# Side-chain replacements in a minibinder for an Emticicia DinB-like protein

The target, a DinB-like domain-containing protein from Emticicia (possibly one domain of it): MTLEERKFPIGKWIPENSYSAEVIAQNIVIIEQYPAKYEQLTKHLSADELAKSYREGGWSIHTLVVHISDMHILHFARFKQALCEDNPQGFGPNINGWANNPEVPSVPLADALLLLEATHKRWTHLLKTMSSEDFNRTFFHVGRQINLTLAQALHMAAWHCVHHLEHIKIALENPE

The starting minibinder, 78 residues long: SEELDENGKTALQRAEERIIRTQRRRMKEAFERLIELKRAAKRSGEAEEEYKQLFRFLASEEDSPVSPEEYQRIVDKN

The predicted pose of the binder on its target:
């Protein structure tokens, strides 16, 4: 595998031109069901396996699970921001700062998996109550310097779920 | 859900396959557009502005970001 294939196994996130009700429903299925995929792939891994990475200089499997559980708090929160405010500035984290924070190596994997599961359950509940008009509401995404609709944010989050699960598979199957 | 469609796939499998297929295709299309805009930017301020916006978008990533310098290197080689 090339370095680019290791970094972006399904390509970068690119928004679609429009999102049908069927595509929105498909992206909700990913949000709803993906915590179980992370748990199934990682909960029985040894310490040596959890230390593996998908690329040289990349995050370990352990850091990847902590990272997605942390970031998806913010992904979920941006939905609440956009539903309650007019085009708010979405929460914009220091991604590398969070992933490299001193407590991360000692986070129990089970706690990260529990957080991811609970976040996605609350998030899925919210998503299933939203109207088509609600999915057209927006927030400003600081890191990308653009406005995103909630349909686009849902798509980005679904992509993010698949993206990091592929990193974990690469780390297990094609380590550097 | 474990309910299978007429092709033997779950709802999750269909969602995964769609997102993987479409994102790979659109990423390729976005890079081709970026190269096209870079060439046009030498003759047009509008093309230069559009190039900068697309480049910034493609360089921006929440997870395992590719630095703006890395993206510039990729574009310059094509």
């Amino acid at each position: 595998m090339t370095l680019e294939e290791r970094k972006f196994p399904i390509g970068k996130w690119i928004p679609e031109n429009s999102y049908s009700a069927e595509v929105i429903a498909q992206n909700i299925v990913i949000i709803e069901q993906y915590p179980a995929k992370y748990e199934q792939l990682t909960k029985h891994l040894s310490a040596d396996e959890l230390a593996k990475s998908y690329r040289e200089g990349g995050w370990s499997i352990h850091t990847l699970v902590v990272h997605i559980s942390d970031m998806h708090i913010l992904h979920f929160a941006r939905f609440k921001q956009a539903l309650c405010e007019d085009n708010p500035q979405g929460f914009g984290p220091n991604i590398n700062g969070w992933a490299n924070n001193p407590e991360v190596p000692s986070v129990p994997l089970a706690d990260a998996l529990l957080l991811l599961e609970a976040t996605h359950k609350r998030w899925t509940h919210l998503l299933k109550t939203m109207s088509s008009e609600d999915f057209n509401r927006t927030f400003f995404h600081v890191g990308r310097q653009i406005n995103l609709t909630l349909a686009q944010a849902l798509h980005m989050a679904a992509w993010h779920c698949v993206h990091h699960l592929e990193h974990i598979k690469i780390a297990l199957e094609n380590p550097e | 859900s474990e309910e299978l469609d007429e092709n033997g796939k779950t709802a999750l499998q269909r969602a995964e396959e769609r997102i993987i297929r479409t994102q790979r295709r659109r990423m390729k299309e976005a890079f081709e557009r970026l190269i096209e805009l870079k060439r046009a930017a030498k003759r047009s301020g509008e093309a230069e502005e559009e190039y900068k916006q697309l480049f910034r978008f493609l360089a921006s990533e929440e997870d395992s970001p590719v630095s703006p310098e890395e993206y510039q290197r990729i574009v310059d080689k094509n």

The site combines target helices bearing I30, Y34 and W159 with a loop running through F8, K12 and I14. Binder helix 1 lies across both, while helix 2 and the following loop reach target H141, R144 and I146. All structures and binding effects here come from computation, not measurement.

Each step makes one or more replacements in the incumbent, the best design so far.

## Step 1: I19->R

What happens when arginine replaces this helix 1 isoleucine?

Result: The variant is predicted to bind far worse and is dropped. Binder I19 rests against target I30, H155, A158 and W159, whereas the variant cannot be placed reliably. This largely nonpolar patch probably cannot accommodate a long, charged side chain.

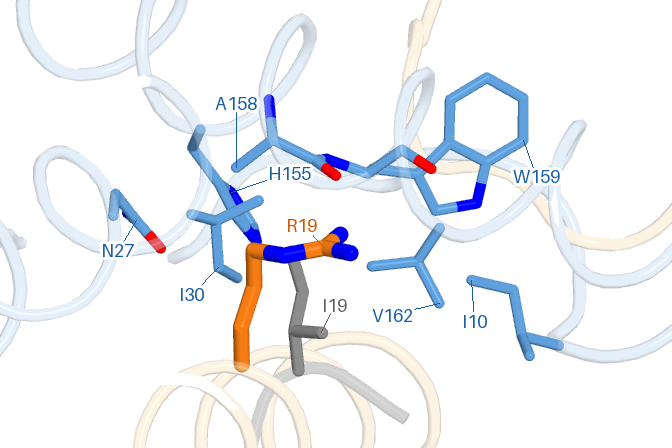
I19->R laid onto the earlier pose, with the old side chain gray, the new one orange, and target residues including I30 and W159 blue. These views use one predicted model apiece and draw its polar contacts as dashes; the text follows the consensus of the predictions, so the two can differ.

## Step 2: E62->D

Does shortening this acidic loop residue matter?

Result: Predicted binding is about the same, so the incumbent stays. Binder E62 touches target I95 and hydrogen-bonds to H141, while the aspartate finds no steady partner. Those contacts appear dispensable here.

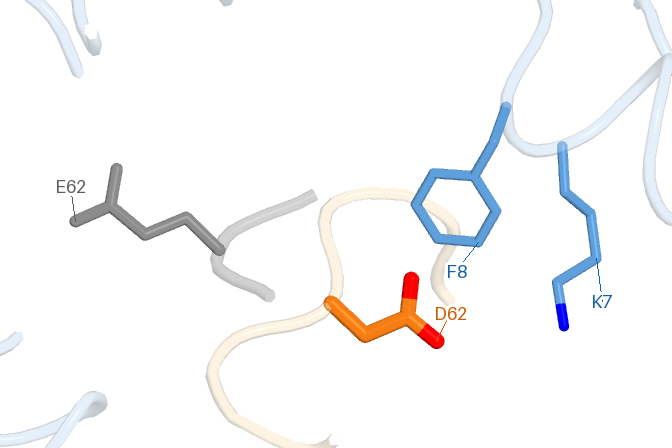
E62->D, with the old binder laid onto the new pose, near target K7 and F8.

## Step 3: E16->A

How does trimming this helix 1 glutamate affect binding?

Result: The prediction hardly moves, and binder E16 stays. Alanine still touches target Y34 but gives up the hydrogen bond to it and the salt bridge to target K37. Such polar bonds may barely repay the cost of displacing water.

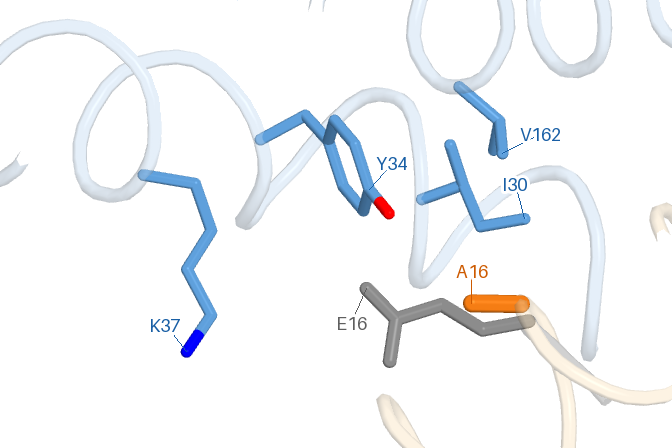
E16->A beside target Y34 and K37.

## Step 4: A30->F

What does an aromatic ring do at this helix 1 position?

Result: Modelled binding is essentially unchanged, and the ring is not kept. Binder A30 only grazes target I14, while phenylalanine packs against it. Added contact need not mean a better design.

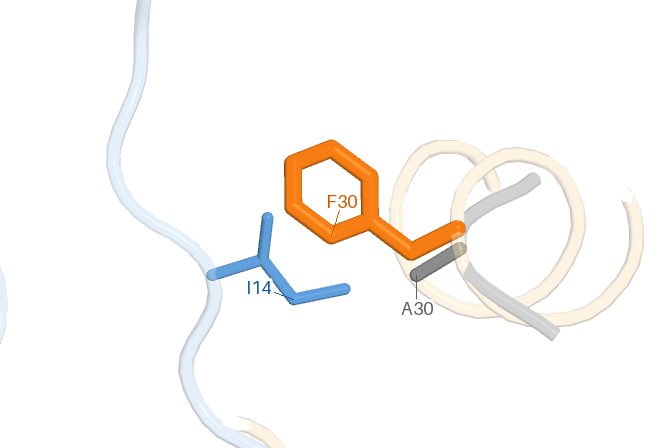
A30->F beside target I14.

## Step 5: A11->R

How does arginine fare early in helix 1?

Result: The variant is expected to bind much like the incumbent, which stays. Arginine leans on target V29, which alanine scarcely reaches, but its charge gains no partner.

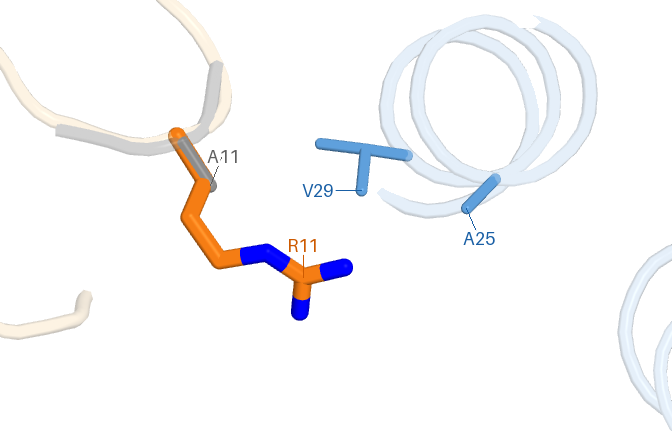
A11->R near target A25 and V29.

## Step 6: E61->W/S64->M

What follows from making two loop positions hydrophobic?

Result: Computed binding holds level, and neither replacement is kept. Tryptophan lies against target F8, as glutamate does. Methionine loses serine's hydrogen bond to target Y54 and only brushes R55 and N96, so the added bulk seems to find little to fill.

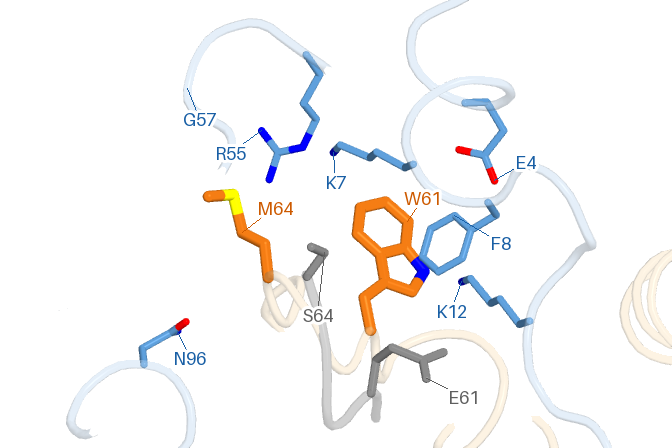
E61->W/S64->M with target F8, R55 and N96.

## Step 7: R56->S

Does a small polar residue in helix 2 change things?

Result: No real change in binding is predicted, and the incumbent stands. Binder R56 packs against target Q145, while serine makes no lasting contact, suggesting that this packing contributes little.

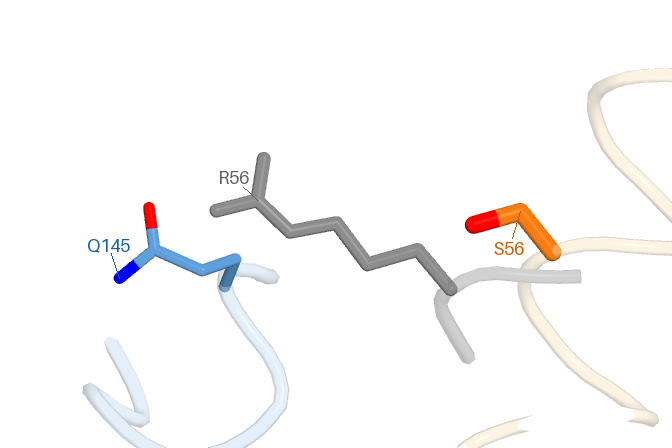
R56->S near target Q145.

## Step 8: R56->K

What about lysine at the same position?

Result: Predicted binding is again similar, and binder R56 remains. Lysine preserves the charge but also loses target Q145. Together with serine, it implies that neither charge nor contact is essential.

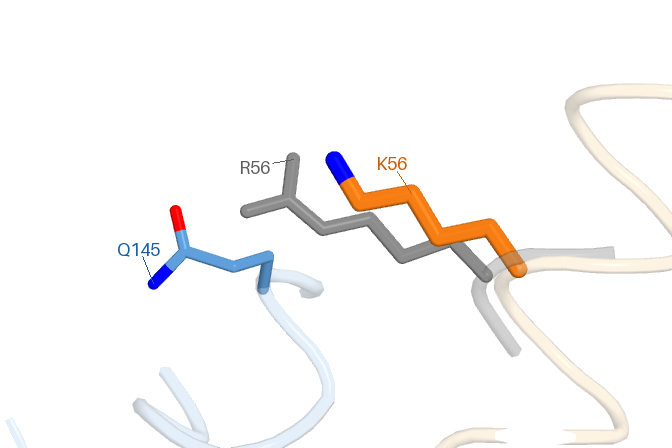
R56->K near target Q145.

## Step 9: R24->V/R26->K

How does the design respond to replacing two helix 1 arginines?

Result: It is predicted to bind about as well, and the incumbent stays. Binder V24 still touches target I10, and binder K26 touches target I14 and E16. The arginines' hydrogen bonds to the target backbone at P9 and P15 disappear, though new contacts from the binder loop may compensate.

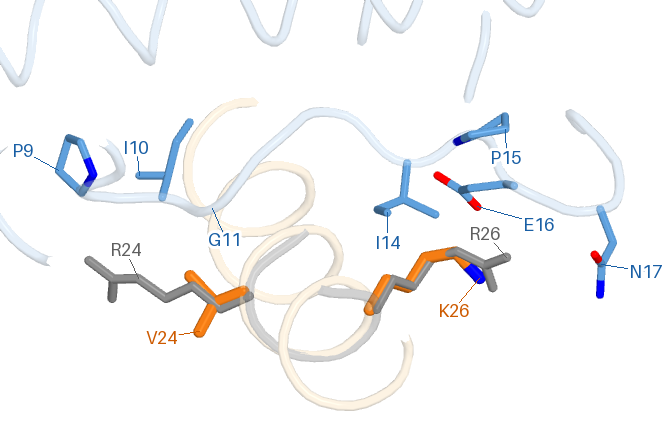
R24->V/R26->K with target P9, I10, I14, P15 and E16.

## Step 10: M27->Y

What happens when tyrosine replaces this helix 1 methionine?

Result: The variant is predicted to bind far better and becomes the incumbent. Both side chains lie on target G11, K12 and I14, so the partners alone do not explain the gain. A flat, rigid ring may cover this loop more snugly than flexible methionine.

Elsewhere, binder D63, P65 and Y71 gain packing against target W159, W59 and F8, respectively. Hydrogen bonds from binder D63 to target H164 and binder Y71 to target K12 vanish, as they do in several neutral steps.

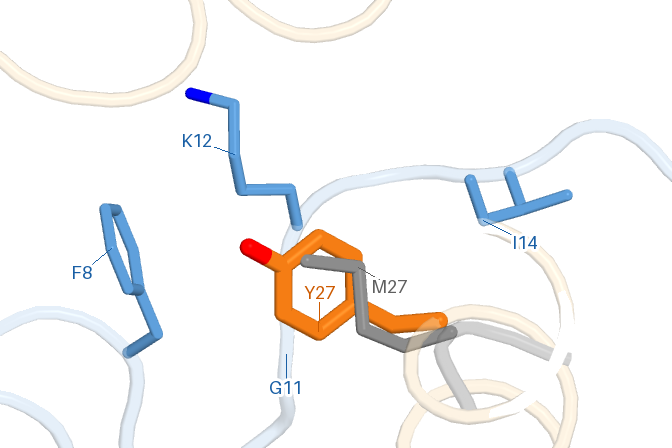
M27->Y with target F8, G11, K12 and I14.

## Step 11: S64->D

With binder Y27 in place, what does another acidic loop residue do?

Result: Expected binding stays level, and serine remains. Binder S64 skims target F8, K12 and H163. Aspartate settles against F8 without forming a salt bridge to K12.

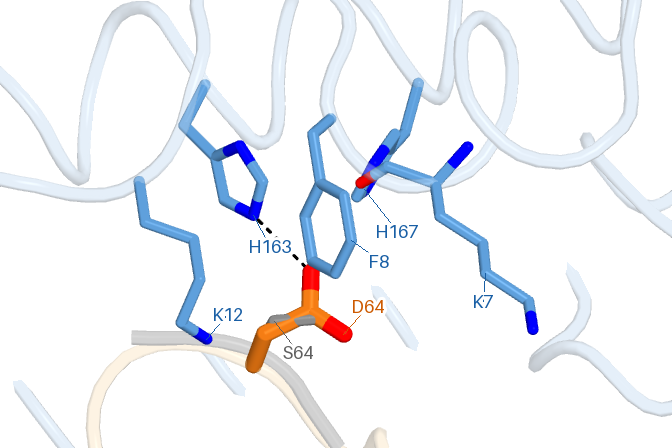
S64->D near target F8, K12 and H163.

## Step 12: F57->G

What is the effect of removing this helix 2 ring?

Result: The variant is predicted to bind about equally well and is not adopted. Packing against target W13, P15, R144 and I146 is lost, while a backbone hydrogen bond to R144 survives. The contacts do not explain why the loss costs so little.

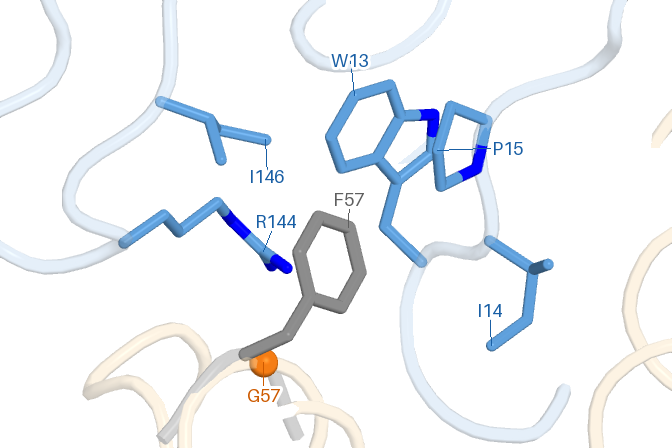
F57->G with target W13, P15, R144 and I146.

## Step 13: E16->Y/D63->L

What if acids in helix 1 and the loop both become uncharged?

Result: Predicted binding is far worse, and the pair is rejected. The binder adopts a different pose. Its position 16 leaves target Y34 and K37 for I28, V29, E32 and K128. Binder D63 has a salt bridge to target R144 and contacts with W159 and H163, whereas leucine merely grazes target Q40. The earlier tolerance of alanine at 16 casts suspicion on D63->L, but tyrosine's bulk could also be responsible.

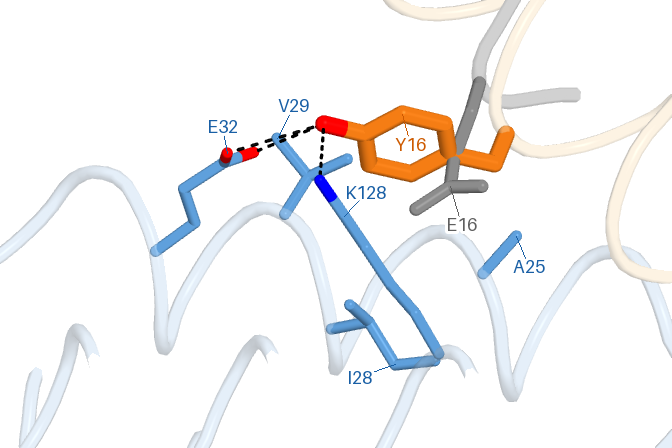
E16->Y, with the old binder laid onto the new pose, near target I28, V29, E32 and K128.

## Step 14: A15->L/S64->L

How do leucines fare in helix 1 and the loop?

Result: Modelled binding is comparable, so the incumbent stays. Binder L15 keeps target Q26 and trades I30 for V29, while binder L64 packs against target F8 and K12. Binder L12 loses target V29 and I30, so gains and losses may cancel.

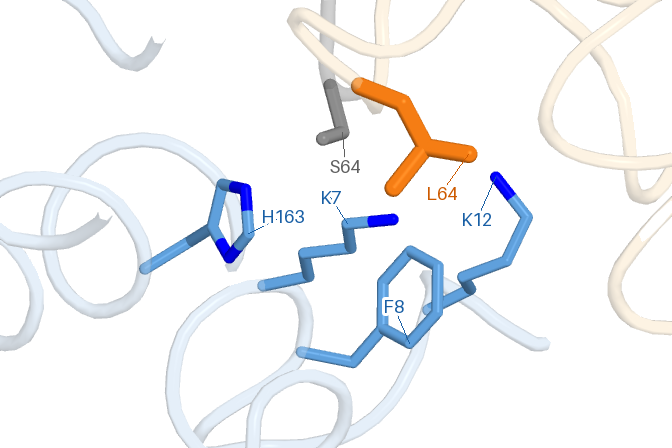
S64->L near target F8 and K12.

## Step 15: R24->W/L58->K

What comes of tryptophan in helix 1 together with lysine in helix 2?

Result: This variant is expected to bind far worse and is discarded. In the incumbent, binder R24 contacts target P9 and I10, and the backbone of binder L58 hydrogen-bonds to target K12. The variant has no dependable pose. Tryptophan might crowd the target loop, or lysine might disturb the binder's own packing, but neither is tested alone.

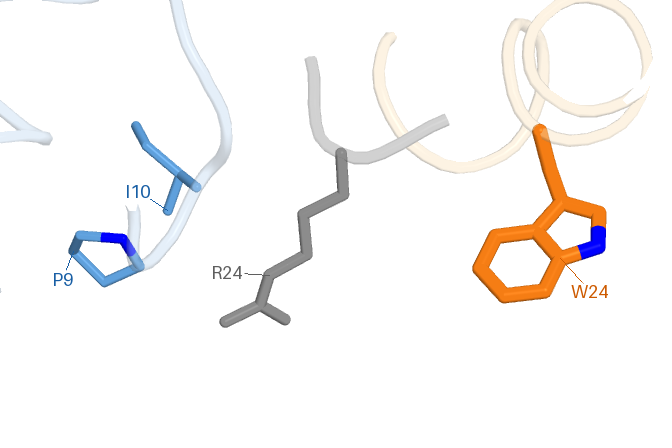
R24->W laid onto the earlier pose, beside target P9 and I10.

## Step 16: I20->R/P65->D

What do a positive charge in helix 1 and a negative one in the loop do?

Result: The design is predicted to bind better, and both replacements join the incumbent. Binder R20 retains isoleucine's packing against target I10 and V162 and adds a salt bridge to E166, although the target's positive K169 is close. Binder D65 keeps proline's contact with target W59, adding hydrogen bonds to Y54 and the W59 backbone and a salt bridge to R55. Both charges find partners, which plausibly helps, but their shares cannot be separated.

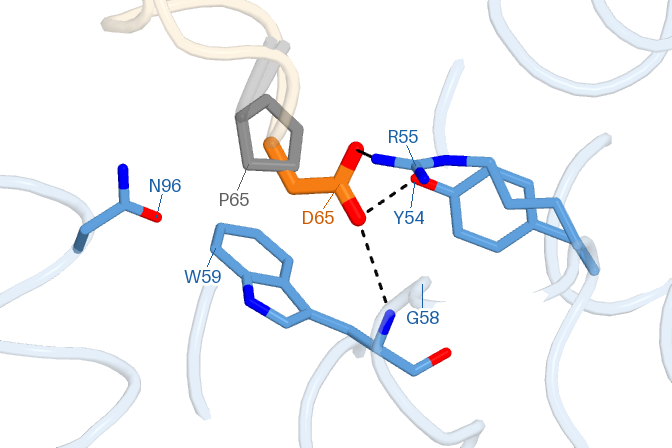
P65->D with target Y54, R55 and W59.

## Step 17: E62->D

How does the shorter loop acid fare in this new incumbent?

Result: Predicted binding barely differs, and binder E62 stays. Aspartate preserves the salt bridge to target R78 and the hydrogen bond to H141 while losing touch with I95. Either acid seems to serve.

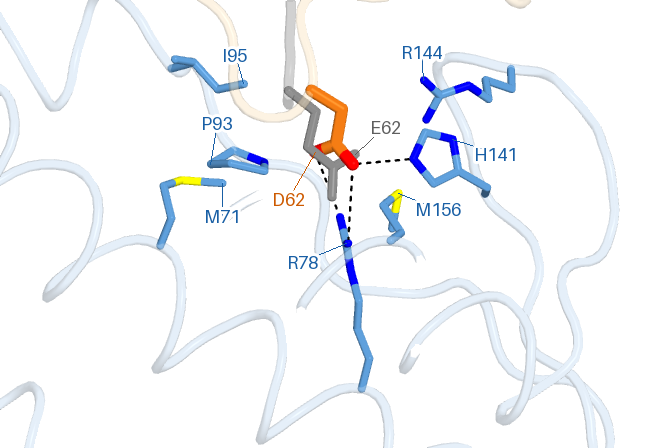
E62->D with target R78, I95 and H141.

## The design with I20->R/M27->Y/P65->D

The best design overall is predicted to bind far better than the start, with a confidently modelled interface.

Its sequence: SEELDENGKTALQRAEERIRRTQRRRYKEAFERLIELKRAAKRSGEAEEEYKQLFRFLASEEDSDVSPEEYQRIVDKN

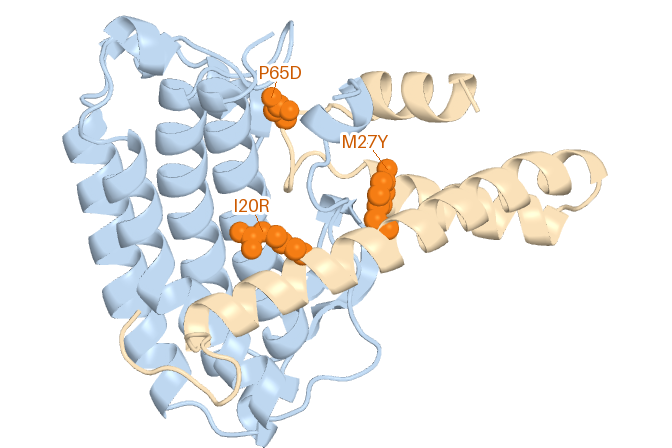
The final complex, with the target pale blue, the binder pale orange and the side chains of I20->R/M27->Y/P65->D as orange spheres.

## What this target wants from a binder

On binder helix 1, the predictions favor tyrosine at 27 against target G11, K12 and I14, and nonpolar isoleucine at 19 against target I30 and W159. As a pair, they also favor arginine at binder 20 near target E166 and aspartate at binder 65 near target Y54 and R55.

Binder positions 56, 57, 62 and 64 tolerate the replacements tried, and extra bulk at 11, 15, 30 or 61 brings no evident gain. The predictions argue against arginine at 19 and against the combinations E16->Y/D63->L and R24->W/L58->K, so keeping binder D63 and L58 is the cautious choice.